Q: The target is the putative HTH-type transcriptional regulator YybR from Actinomycetes, with this sequence: MTTMSAAQRRAAAKADFDDYMEDCATRQVLLSLGGKWASLLMFTLAEGPRRYNDLARALPGVSAKVLTQALRSLERDGFVSREVTYTVPVQVEYTLTELGRRAIPLLAAVRDWAEENIGDVHAARAAFAGPGR

The starting minibinder has this sequence: SKELMIEFLEYLIEKHEDEKEREWLKWTLEYVKNGQMTLEELEDQLYQVMEKNPELLRFFAEAAAQ

Computed backbone of the complex, before any changes:
């Protein structure tokens, strides 16, 4: 039987944990939907299909690069679909997929919890950073 | 500049494989030639259509530095 060195055992354990984290369904969904703009985009699209420019107006201050990256991530993960009409200027429309619509109650639950409890989170945060105790 | 935008669009048209995107690029090129599109407008439209092209990022970074 071949024995592994301590360094080999640490490398194997890290590889196994990295594979576990890659495949963790909860982590994947939270990373996909937990981005700065993802929930706002999803809630906006829950009201109906939106053109790119409508989404840009709903997120004032977001750059075209950042908005496109956020929408690309949602499209990659199957929450939104994209339709391009090749006019000049181009018209791009985003729509929630069926999967995206099924994610809305999850996002709404997170929003509702946050609205009820964020004051307690802020209070704890302030107590943690305060001078002394 | 207008000349840089024209050169870049001609490059994209030549290398592009999707026929609908290529036709759209040809129409966009005409708008640029006619002075009907700024660099900022071109950047916004190309990002909306071609989101994953690292040459876009490089081109607009270099154009903004000028």
């Amino acid at each position: 039987m071949t024995t592994m060195s301590a360094a080999q055992r640490r490398a194997a354990a890290k590889a196994d944990f990295d594979d576990y984290m890659e495949d963790c369904a909860t982590r994947q969904v939270l990373l996909s939907l937990g981005g700065k703009w993802a929930s706002l985009l999803m809630f906006t699209l829950a009201e109906g299909p939106r053109r790119y420019n409508d989404l840009a107006r709903a997120l004032p201050g977001v750059s075209a690069k950042v908005l496109t990256q956020a929408l690309r991530s949602l499209e990659r993960d199957g929450f939104v679909s994209r339709e391009v009409t090749y006019t000049v200027p181009v018209q791009v429309e985003y729509t929630l997929t069926e999967l995206g619509r099924r994610a809305i109650p999850l996002l709404a639950a997170v929003r509702d919890w946050a609205e009820e409890n964020i004051g307690d989170v802020h209070a704890a945060r302030a107590a943690f950073a305060g001078p002394g105790r | 500049s207008k000349e840089l935008m024209i050169e870049f669009l001609e490059y994209l048209i030549e290398k592009h494989e999707d026929e609908k995107e290529r036709e759209w690029l040809k129409w966009t090129l005409e708008y640029v030639k006619n002075g009907q599109m700024t660099l900022e407008e071109l950047e916004d439209q190309l990002y909306q259509v071609m989101e994953k092209n690292p040459e876009l990022l490089r081109f607009f970074a270099e154009a903004a530095a000028q």

A: All structures and binding outcomes here are computed predictions, not measurements.

Q: How does K20H compare with the starting design, our initial reference?

A: It probably underperforms the reference. K20, in the binder's helix 2, rests against Y86 in a target loop, whereas the histidine candidate has no reliable placement on the target. Lysine's long, flexible chain may lie along the aromatic ring in a way histidine cannot.

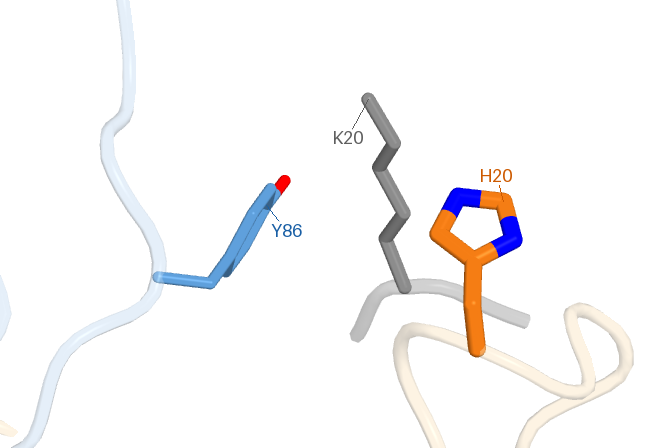
K20H is overlaid on the reference pose, with the old side chain gray, the new one orange and target Y86 blue. The close-ups each come from a single predicted structure, whose polar contacts are dashed; some don't hold up in repeat predictions, and the text doesn't count them.

Q: Does T28W reduce binding to the target?

A: Yes, it reduces predicted binding. T28 in binder helix 2 only grazes target V88, and with tryptophan the binding arrangement becomes uncertain. The bulky indole may need more room than this position offers.

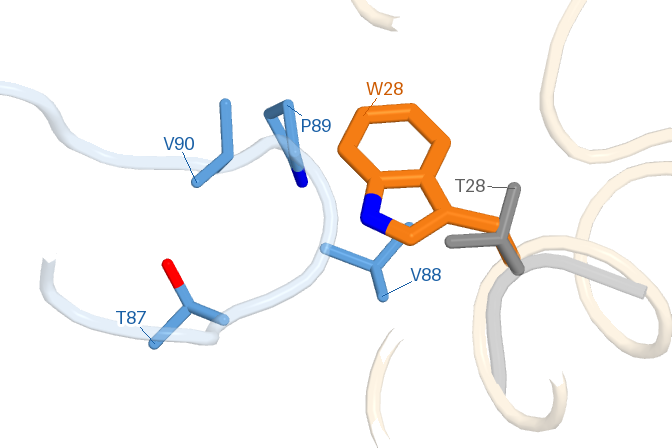
T28W is laid onto the reference pose beside target T87, V88, P89 and V90.

Q: In your view, does E21D push affinity up or down?

A: Down, by prediction. E21, also in helix 2, lies against target Y86, but the aspartate candidate cannot be placed with confidence. Aspartate keeps the charge and is one methylene shorter, which suggests that reach matters.

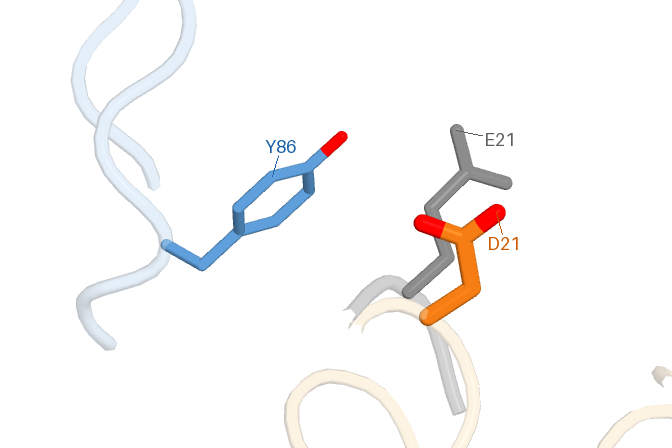
E21D is superimposed on the reference pose next to target Y86.

Q: Does W27M reduce the binder's affinity for the target?

A: No, it raises the predicted affinity, and this candidate becomes the reference. The tryptophan in helix 2 hardly meets target V88, while methionine settles against it. A flexible hydrophobic chain may fit that small branched residue better than a rigid ring does. The gain comes even though binder Y31 loses its hydrogen bond to the V88 backbone.

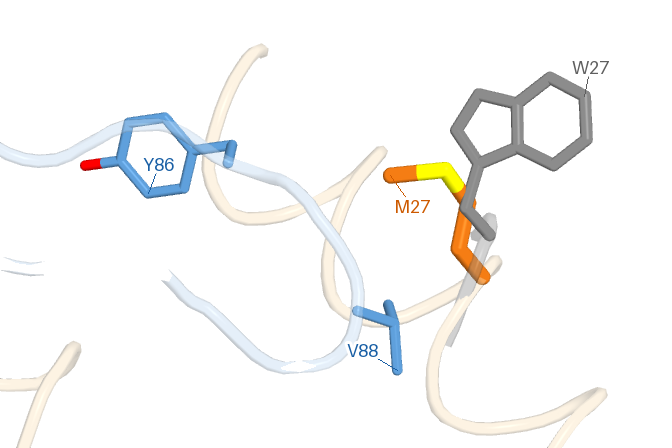
W27M is shown with target Y86 and V88.

Q: With M27 in place, what does E21D do to the strength of the complex?

A: It is predicted to weaken it greatly. Glutamate still leans on target Y86 in the reference, and aspartate again leaves no dependable model of the complex. M27 evidently does not make up for the shorter side chain.

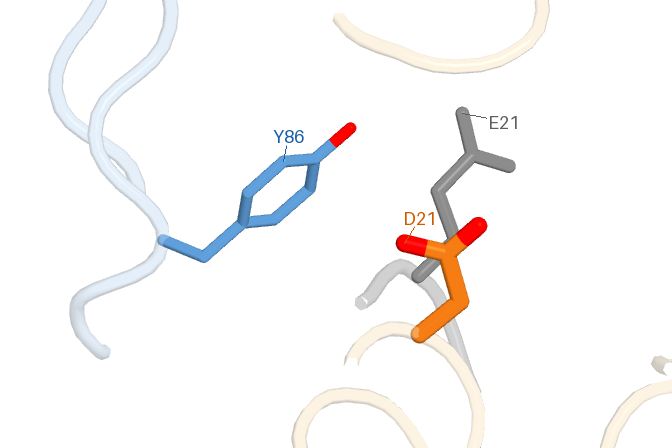
E21D appears beside target Y86.

Q: What is the expected binding outcome of V49T?

A: Likely impaired relative to the reference. V49 in binder helix 3 sits against target V90, and its backbone hydrogen-bonds to target R82. The threonine candidate has no convincing bound arrangement. Threonine is nearly the same shape, so the likely cost is a hydroxyl replacing a methyl at a hydrophobic contact.

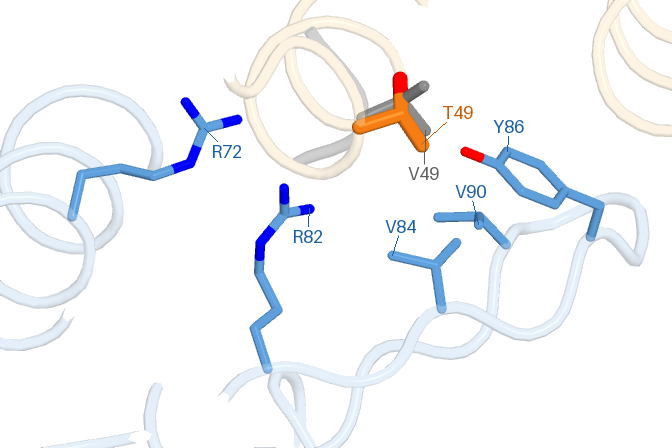
V49T is shown among target R72, R82, V84, Y86 and V90.

Q: Evaluate H16V against the reference.

A: It probably outperforms the reference, and it is carried forward with M27. Position 16 lies in a binder loop, where neither residue keeps a steady contact with the target. Elsewhere, binder E51 regains the salt bridge to target R72 seen in the starting design. The effect may be indirect, as local contacts do not explain it.

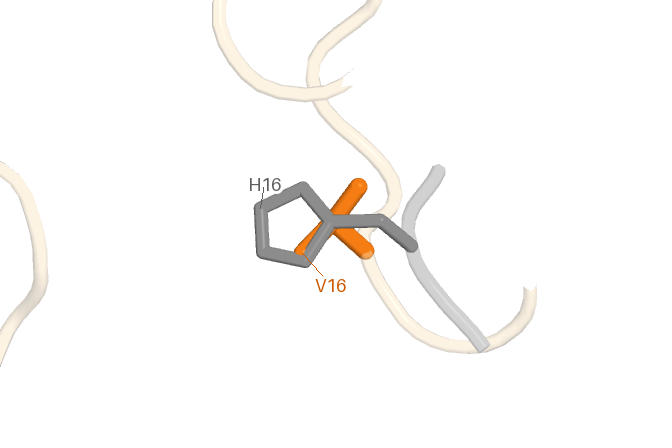
H16V is shown with no target residue near enough to draw.

Q: Does M27Y reduce binding?

A: Yes, it is expected to, so M27 stays. Methionine's packing against target V88 gives way to a glancing touch from tyrosine. Tryptophan behaves similarly here, suggesting that a pliable chain suits this spot better than a large aromatic.

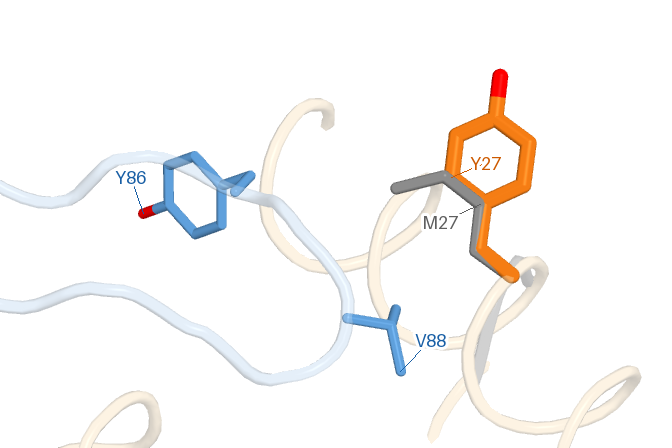
M27Y appears with target Y86 and V88.

Q: Would you say W24K moves affinity up or down?

A: Sharply down, in the predictions. W24 in binder helix 2 packs against target Y86 and V90 and hydrogen-bonds to the backbone of target T87. With lysine, no trustworthy pose emerges. Indole combines a broad nonpolar face with a hydrogen-bond donor held in a fixed position, which lysine probably cannot imitate.

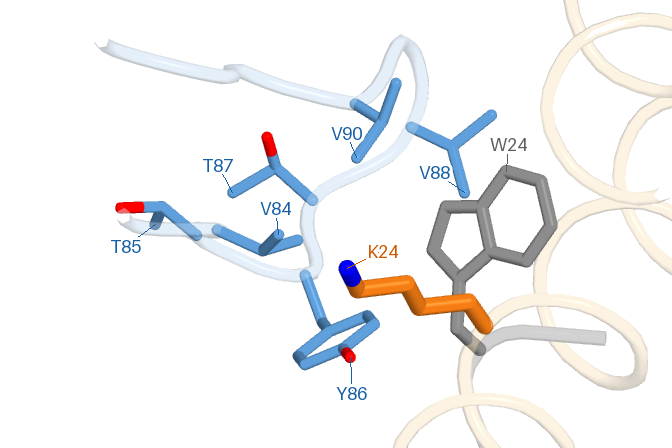
W24K is overlaid on the reference pose near target Y86, T87, V88 and V90.

Q: Does E21L lower the binder's affinity?

A: Yes, the computed affinity falls a long way. Glutamate lies along target Y86, whereas leucine only skims it. Extra hydrophobicity apparently cannot replace glutamate's length, shape or charge.

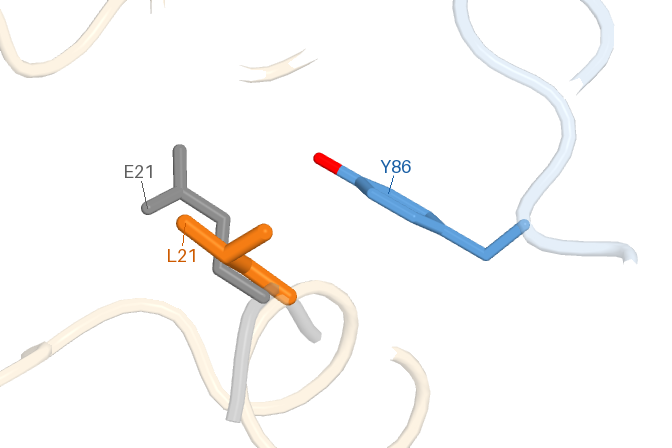
E21L is shown next to target Y86.

Q: How does E51K affect the strength of the complex?

A: It weakens the modelled complex severely. E51, in the binder loop after helix 3, forms a salt bridge with target R72, and the lysine candidate cannot be positioned reliably. Reversing the charge probably turns attraction into repulsion beside an arginine-rich patch of the target.

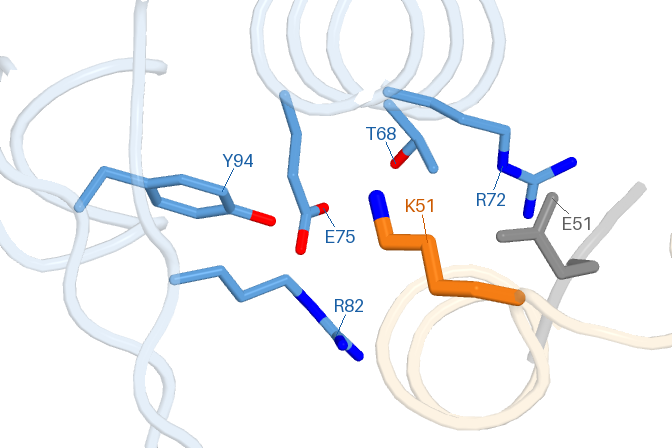
E51K appears among target T68, R72, E75, R82 and Y94.

Q: Report the expected outcome of T28V.

A: Binding is likely improved, and V28 joins V16 and M27 in the reference. Both threonine and valine merely brush target V88, so the contacts offer no clear explanation. Given the result with tryptophan, a compact nonpolar side chain may suit this position.

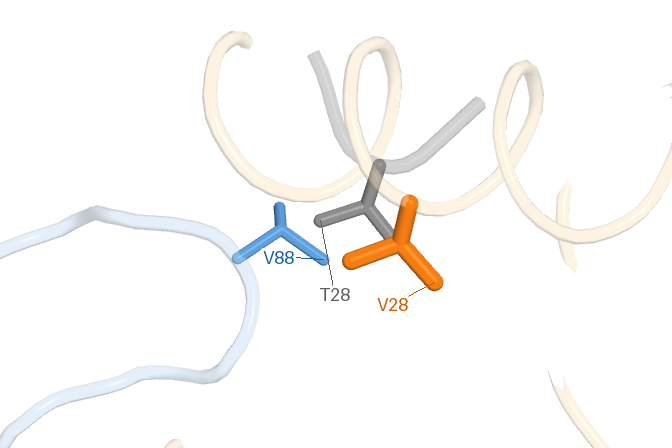
T28V is shown beside target V88.

Q: How does Q48V fare against this reference?

A: It probably underperforms by a wide margin. Q48 in binder helix 3 packs against target Y52 and V90. Valine keeps the Y52 contact and the hydrogen bond from its own backbone to target R82, but meets target V92 instead of V90. Glutamine's reach to V90 may matter, and valine's branching close to the backbone may also fit poorly at this point in the helix.

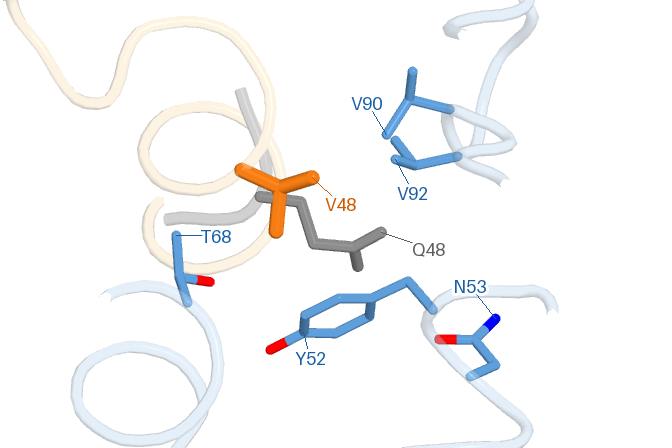
Q48V appears with target Y52, N53, T68, V90 and V92.

Q: Does W24E reduce binding to the target?

A: Yes, predicted binding drops steeply. Tryptophan spans target Y86 and V90 and bonds to the T87 backbone, while the glutamate candidate has no credible placement. Since both charges fare badly here, losing the indole is the likelier cause than the sign of the charge.

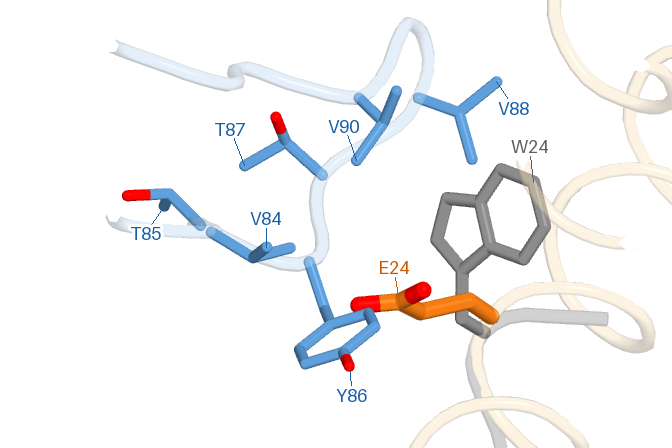
W24E is laid onto the reference pose near target Y86, T87, V88 and V90.

Q: Which way do you expect V49E to push affinity?

A: Far down, according to the prediction. Valine rests on target V90, and with glutamate the complex cannot be modelled confidently. Burying a charge usually costs more than burying a hydroxyl, so this result and V49T both point to a need for a nonpolar residue.

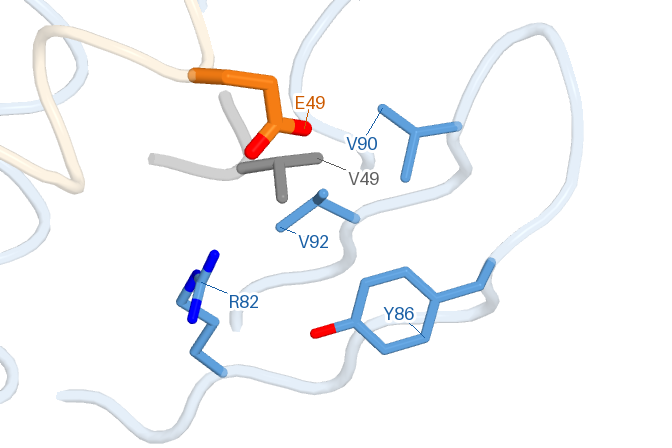
V49E is superimposed on the reference pose among target R82, Y86, V90 and V92.

Q: Does D44N reduce the binder's affinity?

A: No, it leaves the predicted affinity about as it is, and the reference keeps D44. This aspartate in helix 3 scarcely reaches target A64, whereas asparagine packs against it. Removing the charge and making that closer contact bring no evident net benefit.

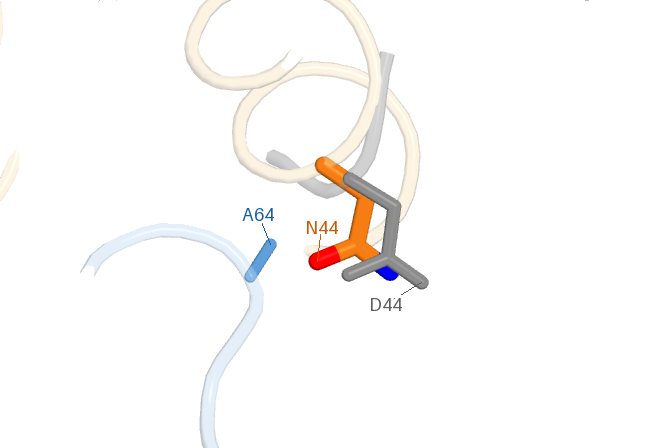
D44N is shown beside target A64.

Q: What does D44M do to the strength of the complex?

A: It weakens it, in the model. In place of aspartate's light touch on target A64, methionine brushes target Y52, N53 and A64 without settling against any of them. Because neutral asparagine is tolerated, the lost charge is an unlikely cause. A long hydrophobic chain may simply find no pocket here.

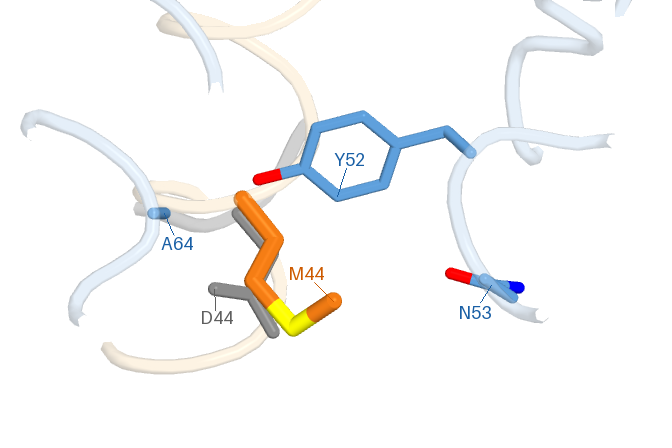
D44M appears with target Y52, N53 and A64.

Q: What outcome is expected for E21L now that the reference carries V28?

A: Binding is likely impaired. Leucine again makes only faint contact with target Y86, where glutamate packs against the ring. Binder V49 picks up a contact with Y86 this time, but that apparently does not fully compensate.

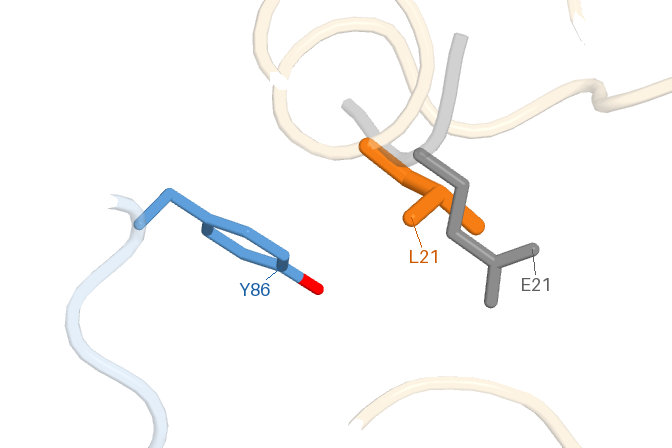
E21L is drawn alongside target Y86.

Q: Evaluate how K52P affects the binder compared with the reference.

A: It probably outperforms the reference, and it is kept. K52, in the loop after helix 3, holds a positive charge close to target R72. Proline removes that charge and nestles against K65, T68 and Q69 on a target helix, while binder E51 gains a salt bridge with target R76. Less repulsion, new packing and a stiffer loop could all contribute, and this swap does not separate them.

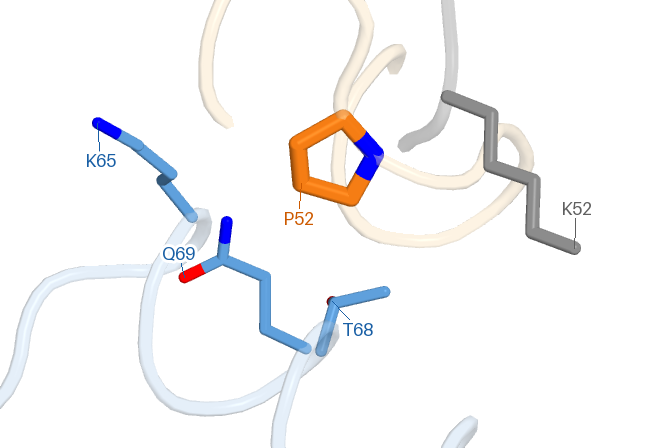
K52P is shown with target K65, T68 and Q69.

Q: Which design is best overall?

A: The one carrying H16V/W27M/T28V/K52P, which is predicted to bind far better than the start and has a confidently modelled interface. Its sequence is: SKELMIEFLEYLIEKVEDEKEREWLKMVLEYVKNGQMTLEELEDQLYQVMEPNPELLRFFAEAAAQ

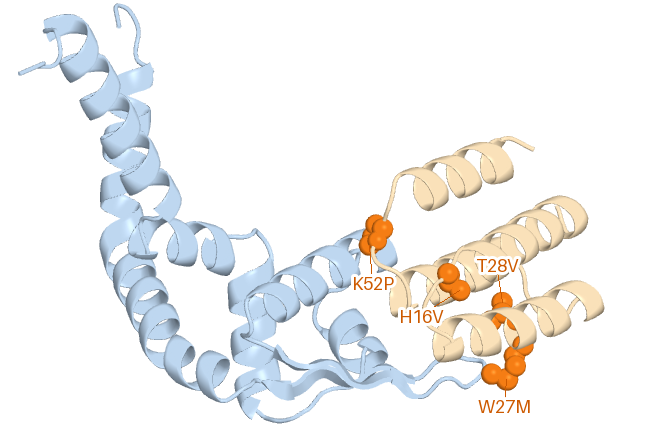
The whole final complex shows the target in pale blue and the binder in pale orange, with the H16V/W27M/T28V/K52P side chains as orange spheres.

Q: What does this target want from a binder?

A: The predictions favor a close fit around the target loop from Y86 to V90. On binder helix 2, that means tryptophan at 24 for packing and a backbone hydrogen bond, the long chains of K20 and E21 against target Y86, and flexible methionine at 27 against target V88. On helix 3, it means glutamine at 48 and nonpolar valine at 49, both reaching target V90. Binder Y31, Q45, Y47 and L57 also make contacts, though no swap tests them.

Beside the positively charged target surface around K65, R72 and R76, the predictions favor an acidic residue at binder position 51 and proline over lysine at 52. They also favor valine at 16 and 28, for reasons the contacts leave unclear.

The choices they disfavor on the binder are positive charge at 51 or 52, charged residues at 24, polar ones at 49, large aromatics at 27 or 28, methionine at 44, and the shorter replacements tried at 20, 21 and 48.